# Side-chain replacements in a minibinder for an MmcQ-like protein

The target, an MmcQ-like protein from Bacteroidota: MHIEQLRTLCLALPGTSEGIKYGDQLCFMVMGKVFCSSNVKNLDKANFKVDDEIFEELCEREGIVPAPYGGAKFKWVQVTHFDGLSDAEWQHFIQQAYQLVKAKLPKKVQASLEG

The starting design, a 94-residue minibinder: GLIRKIIRVLIRLIRQILNARSVREAKDSTNEAVAEIFMHIVDYMEREAREAGAGEGENEELFDVLEEIYFRLHNIGERLEDAAERYVRARLGQ

This is the structural model for those sequences.
Amino acid sequence: MHIEQLRTLCLALPGTSEGIKYGDQLCFMVMGKVFCSSNVKNLDKANFKVDDEIFEELCEREGIVPAPYGGAKFKWVQVTHFDGLSDAEWQHFIQQAYQLVKAKLPKKVQASLEG
Amino acid sequence: GLIRKIIRVLIRLIRQILNARSVREAKDSTNEAVAEIFMHIVDYMEREAREAGAGEGENEELFDVLEEIYFRLHNIGERLEDAAERYVRARLGQ
Repeated sequence: MHIEQLRTLCLALPGTSEGIKYGDQLCFMVMGKVFCSSNVKNLDKANFKVDDEIFEELCEREGIVPAPYGGAKFKWVQVTHFDGLSDAEWQHFIQQAYQLVKAKLPKKVQASLEG
Repeated sequence: GLIRKIIRVLIRLIRQILNARSVREAKDSTNEAVAEIFMHIVDYMEREAREAGAGEGENEELFDVLEEIYFRLHNIGERLEDAAERYVRARLGQ
């Protein structure tokens, strides 16, 4: 997995965009809400939202930590090296992060992403 | 109040960076300090919302605001870690 593959994976999902925000953060967003990010100074790590039920178990894996600076509040993790997950796991967790963030959008916005 | 708590965390962090024995120690201290500041902001805003009688919709908006604050503090945290690393490397000759 490389940043270009992660970018392709994120941008294949409906209603997504990418941008550099908050200084050096490379952000992948659904309708303007970030579901996955990396850092332009270190494109070998990424942060994303995970399900509440798997957060603690996932953070016990080598190479996965709670997102720094208090990101545990929002159940965000940081994968500290792209090889910390398999390609199939990347696909699964990016899809999950997208769905988790999409589910908090206003219902009419969510509906527009289905049609 | 909130400002005093933030100032106390920052003063402690500055002392920790000045005395850090390794770059890793300085980075860990920075992460912990910024996380502590964020949680002080969370505690303050959640308390203000409760005292104002916030309902479910207002609490959902508060969550969104706190998440936006988190992303901005994440950027500040990264910049502070970079500065701390440069200082400690210079002091240790690394």

The binder's second and third helices lie across two target loops. One carries Tyr22. The other carries Pro68, Tyr69 and Gly70 and leads into a helix bearing Lys73 and Phe74. Nearby target strands contribute Gln25, Lys33, Asn39 and Trp76, among others.

All structures and outcomes here are predicted by computation, and none is measured in a laboratory. Each step makes one replacement in the best design so far.

## Along the two tyrosine loops

What does p.Asn75Ile do in the binder's third helix?

It is expected to hurt. Asn75 rests against target Tyr22 and hydrogen-bonds to its backbone. Isoleucine touches target Tyr22 and Gln25 but cannot form that bond. Binder Arg79 picks up a bond to the same backbone, while binder Phe71 loses its backbone bond to Gln25. This loop probably suits a polar partner at position 75.

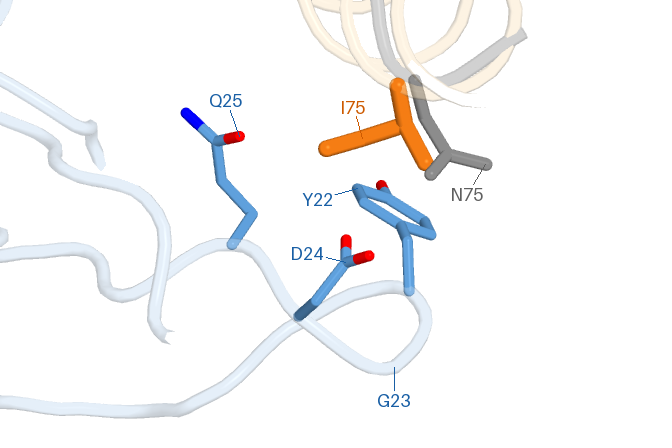
The p.Asn75Ile replacement, with the old side chain in gray, the new one in orange and target Tyr22, Gly23, Asp24 and Gln25 in blue. Here and below, any dashes link polar atoms that lie close in one sampled model; a bond that most other predictions lack is treated as absent in the text.

How does p.Asn31Lys, in the second helix, fare?

It comes out level in the prediction. Lysine still lies against target Pro68 and Tyr69 but lacks asparagine's hydrogen bond to the Tyr69 backbone, suggesting that this bond is dispensable.

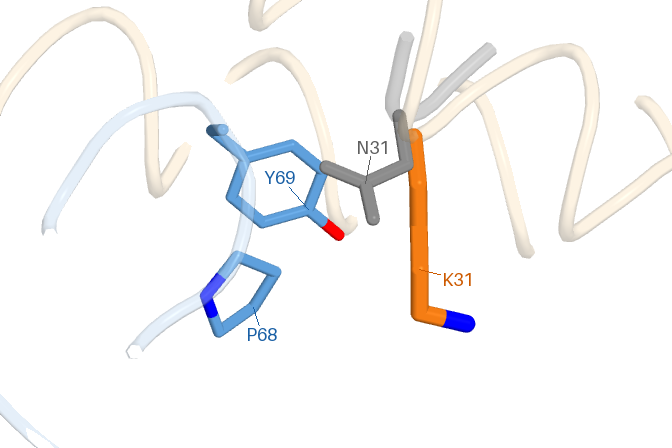
The p.Asn31Lys replacement beside target Pro68 and Tyr69.

What about p.Val34Thr, one turn along?

This step comes out behind in the prediction. Both side chains touch target Tyr69 and are similar in shape, but threonine swaps a methyl for a hydroxyl. A polar group with no new bonding partner may be costly against the ring.

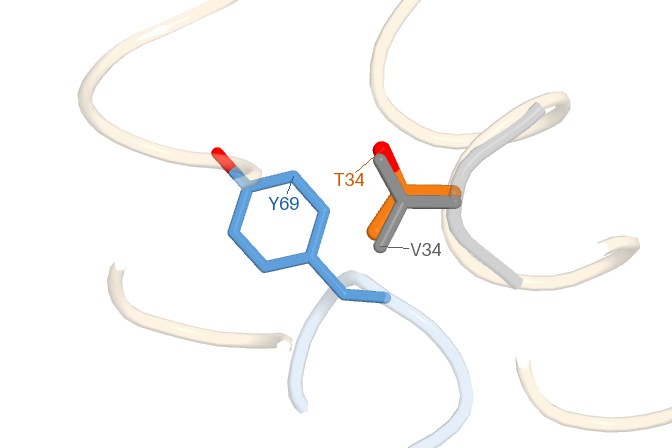
The p.Val34Thr replacement beside target Tyr69.

Does p.Glu81Ile, in the third helix, change anything?

It is expected to make little difference. Isoleucine keeps glutamate's contact with target Tyr69 but gives up the hydrogen bond. Binder Glu78 gains a bond to Tyr69 and loses one to target Asn39, which may partly compensate.

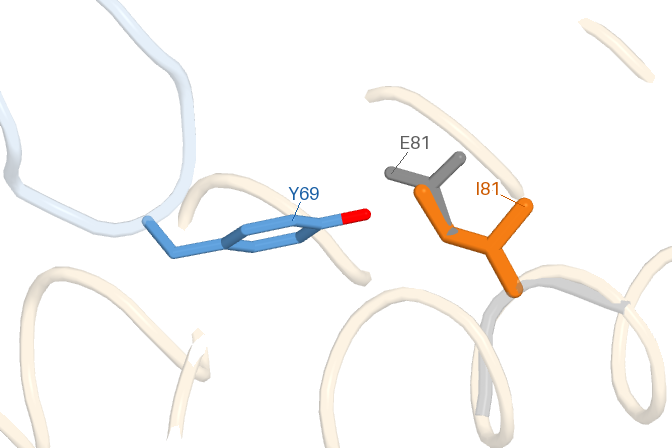
The p.Glu81Ile replacement with target Tyr69.

What follows from shortening a nearby side chain with p.Glu78Asp?

The prediction is about even. Aspartate no longer packs against target Tyr69, but it keeps the hydrogen bonds to target Asn39 and Tyr69 and adds another to Tyr69. The polar contacts appear sufficient, and the starting design remains the best so far.

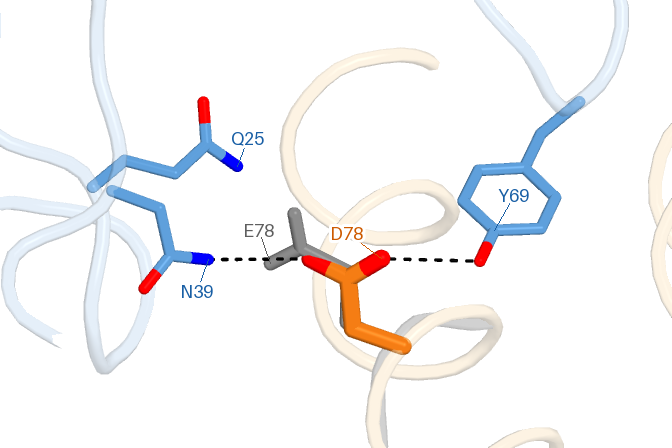
The p.Glu78Asp replacement among target Gln25, Asn39 and Tyr69.

How does p.His74Phe, in the middle of the third helix, compare?

It comes out ahead in the prediction and is carried forward. Both rings sit against target Pro68 and Tyr69, so the partners are unchanged. Phenylalanine is larger and less polar than histidine, which plausibly suits the nonpolar faces of proline and tyrosine.

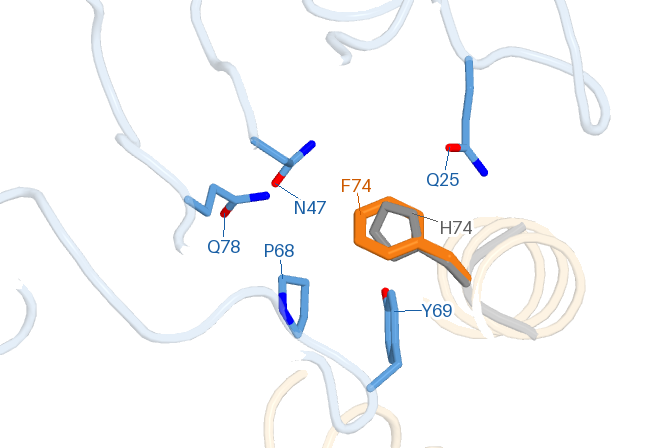
The p.His74Phe replacement among target Gln25, Asn47, Pro68, Tyr69 and Gln78.

## Around the target's aromatic side chains

What happens with p.Leu66Phe, earlier in the third helix?

It is expected to hurt. Leucine only grazes target Phe74, whereas phenylalanine settles against it. However, binder Glu67 loses its contact with that ring, and binder Phe38 loses its contact with target Lys73. The added bulk may displace useful neighbours.

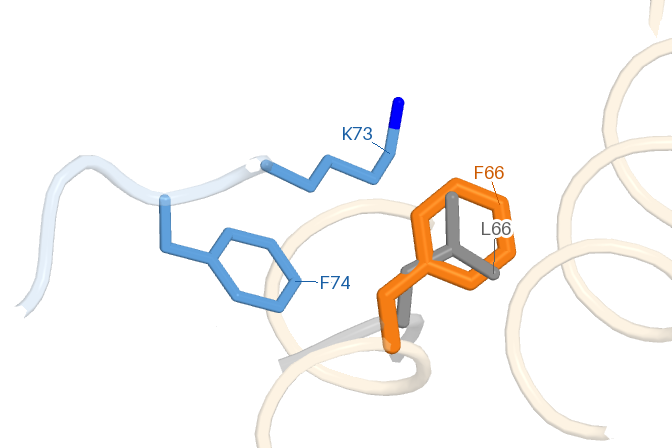
The p.Leu66Phe replacement near target Lys73 and Phe74.

What is the effect of p.Ala35Gln in the second helix?

It comes out behind in the prediction. Alanine touches target Tyr69, and glutamine also reaches target Gly70 and bonds to its backbone. Elsewhere, binder Glu67 gains polar contacts with target Lys49 and Trp76, but binder Asn31 parts from target Pro68 and binder Asp64 loses a salt bridge to target Lys33. The losses may outweigh the gains.

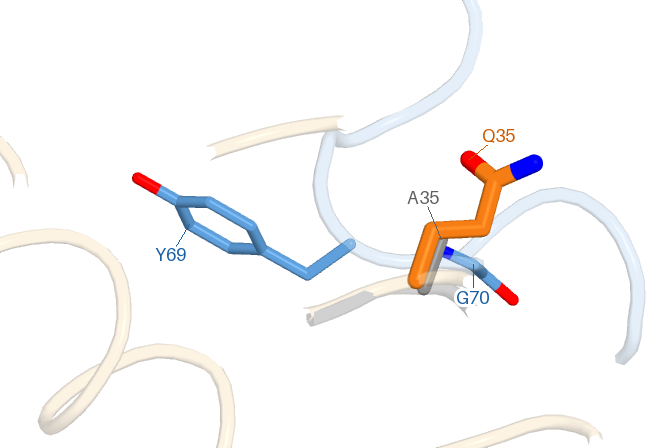
The p.Ala35Gln replacement beside target Tyr69 and Gly70.

Does removing a third-helix charge with p.Arg72Met matter?

Little change is expected. Methionine lies against target Tyr22 as arginine does, and binder Phe74 gains a contact with target Asn47. The positive charge seems unnecessary here.

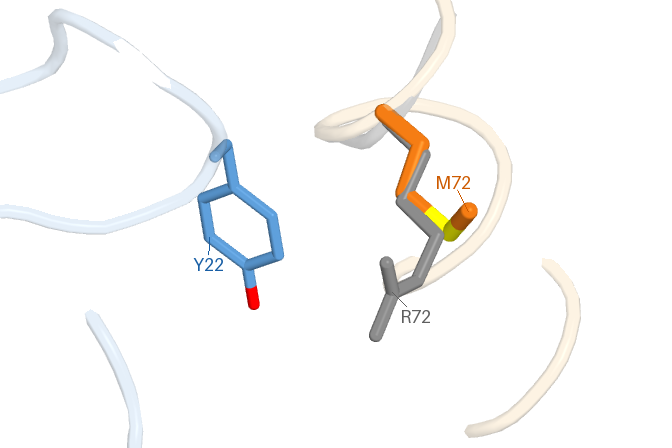
The p.Arg72Met replacement beside target Tyr22.

How does p.Leu66Trp fare?

It comes out behind in the prediction. Tryptophan makes fuller contact with target Phe74 than leucine does, and the contacts alone do not explain the setback. Taken with phenylalanine, it suggests that large rings fit poorly at binder position 66.

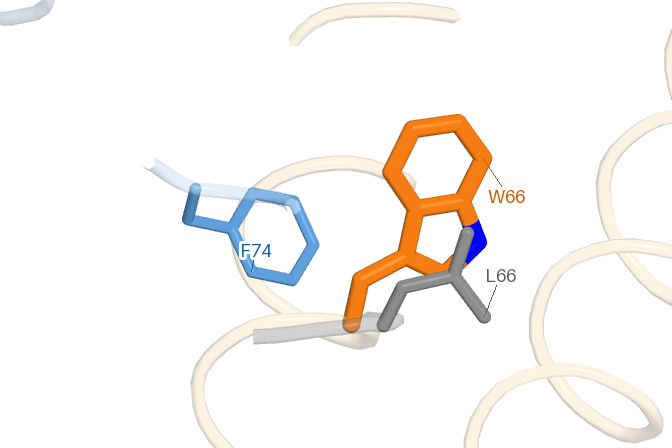
The p.Leu66Trp replacement near target Phe74.

And what does p.Arg72Trp do?

It is expected to help, and joins p.His74Phe in the best design so far. Tryptophan keeps the contact with target Tyr22, probably offering it a broader, more rigid face than arginine or methionine can. Binder Phe74 now also touches target Gln25 and Asn47, and binder Asn75 bonds to the backbone of target Asp24, although binder Phe71 loses its backbone bond to Gln25.

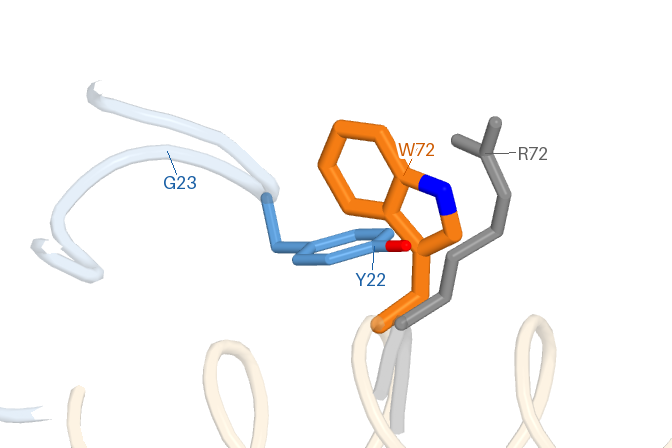
The p.Arg72Trp replacement beside target Tyr22 and Gly23.

What comes of p.Glu81Met?

It comes out ahead in the prediction and is also kept. Methionine lies against target Tyr69 without glutamate's hydrogen bond, while binder Glu78 gains a bond to Tyr69 and loses one to target Gln25. Binder Asn75 gains packing against Gln25, and binder Asn31 loses packing against Tyr69. Flexible methionine may fit the ring better than branched isoleucine, though the two are tested in different backgrounds.

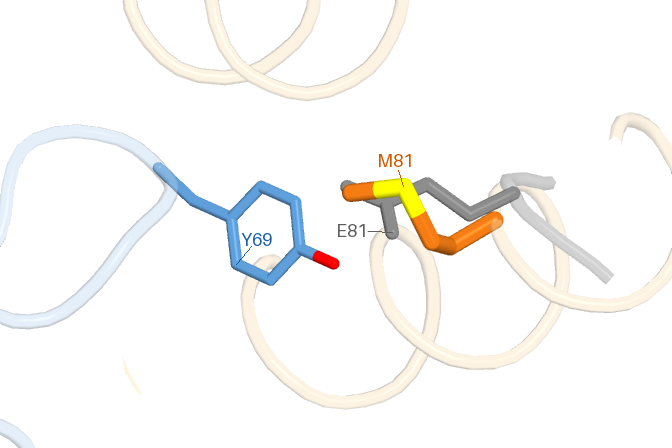
The p.Glu81Met replacement with target Tyr69.

What if one ring gives way to another, as in p.Trp72Tyr?

The two come out level in the prediction, so tryptophan stays. Tyrosine also rests against target Tyr22, suggesting that either aromatic face can serve.

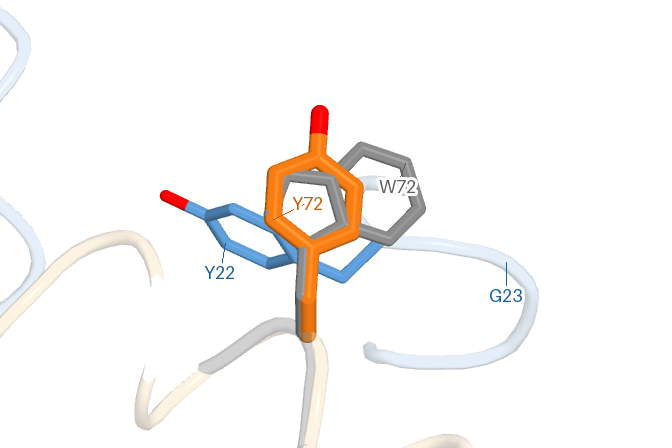
The p.Trp72Tyr replacement beside target Tyr22 and Gly23.

## Charged and polar contacts

What does reversing a third-helix charge with p.Glu67Arg do?

It is expected to leave things much as they are. Arginine preserves the contact with target Phe74 while bringing a positive charge near target Lys33. Any repulsion seems small, perhaps because both side chains are flexible.

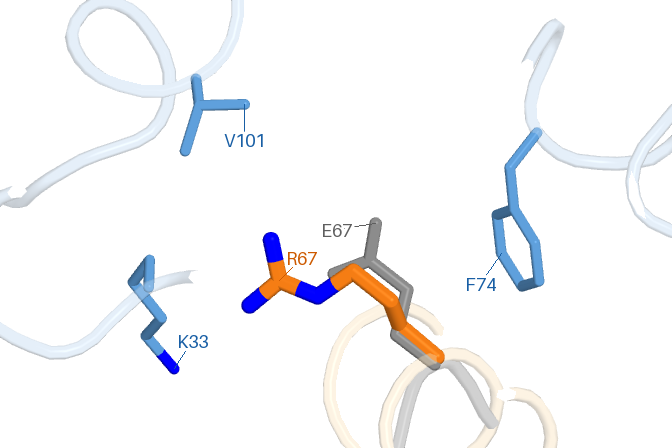
The p.Glu67Arg replacement among target Lys33, Phe74 and Val101.

How does p.Ala35Gln fare with binder Trp72 and Met81 in place?

This time it comes out level in the prediction and is not kept. Glutamine again touches target Tyr69 and Gly70 and bonds to the Gly70 backbone, and binder Glu67 again bonds to target Trp76. No neighbouring contacts are lost, which may explain the milder outcome.

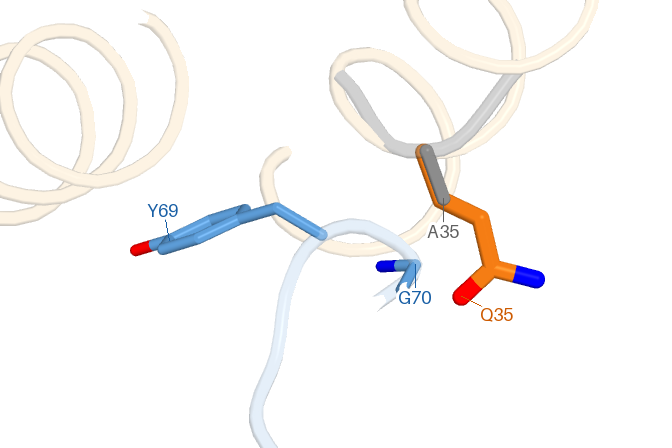
The p.Ala35Gln replacement with target Tyr69 and Gly70.

Does p.Asp64Glu, early in the third helix, make a difference?

Hardly any is expected. Aspartate scarcely reaches target Lys33 in this design, while the longer glutamate forms a salt bridge. The cost of shedding water and fixing two mobile side chains may cancel the attraction.

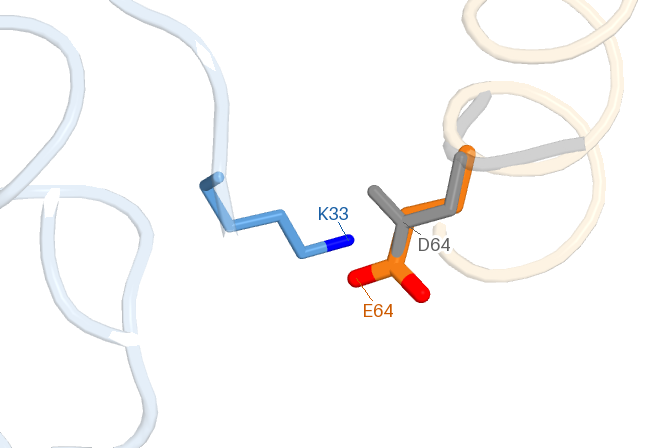
The p.Asp64Glu replacement near target Lys33.

What happens with p.Glu78Ile?

It is expected to hurt. Glutamate hydrogen-bonds to target Asn39 and Tyr69, whereas isoleucine only brushes them, and binder Asn75 also loses its contacts with target Gln25. Since aspartate is tolerated in an earlier step, this position probably needs a hydrogen-bonding group more than a particular length.

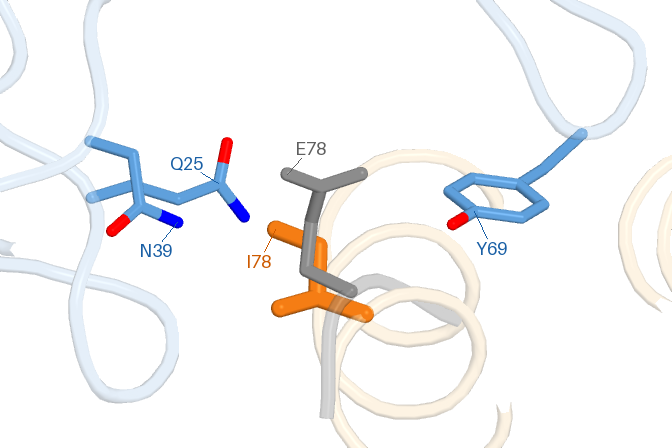
The p.Glu78Ile replacement among target Gln25, Asn39 and Tyr69.

## The whole interface

The best design overall carries p.His74Phe/p.Arg72Trp/p.Glu81Met. It comes out far ahead of the start in the prediction, and its interface is modelled with confidence.

Its sequence: GLIRKIIRVLIRLIRQILNARSVREAKDSTNEAVAEIFMHIVDYMEREAREAGAGEGENEELFDVLEEIYFWLFNIGERLMDAAERYVRARLGQ

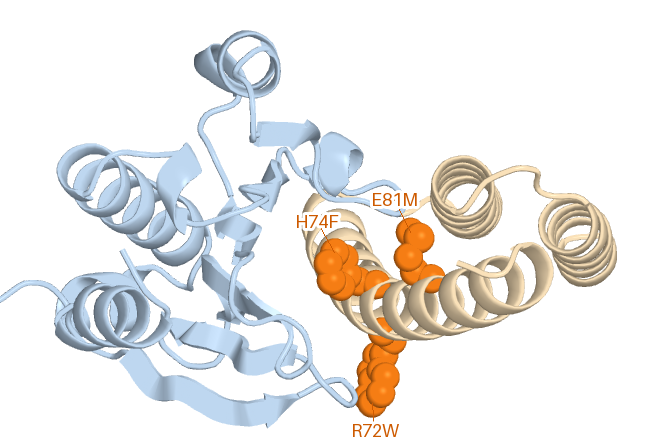
The whole complex, with the target in pale blue, the binder in pale orange and the side chains that differ from the start as orange spheres.

What does this target want from a binder?

The predictions favor nonpolar cover for its two loop tyrosines: binder Phe74 against target Pro68 and Tyr69, binder Val34 and Met81 against Tyr69, and tryptophan or tyrosine at binder position 72 against target Tyr22. Binder Phe38, Tyr70 and Phe71 supply further aromatic packing, though no step tests them.

They also favor polar side chains amid that packing: binder Asn75 for the backbone of the target's Tyr22 loop, and glutamate or aspartate at binder position 78 for target Asn39 and Tyr69. Binder positions 31, 64 and 67 tolerate the replacements tried.

The predictions argue against isoleucine at binder position 75 or 78, threonine at 34 and large rings at 66. At 35 they give no reason to trade alanine for glutamine, whose extra contacts bring no gain in either background.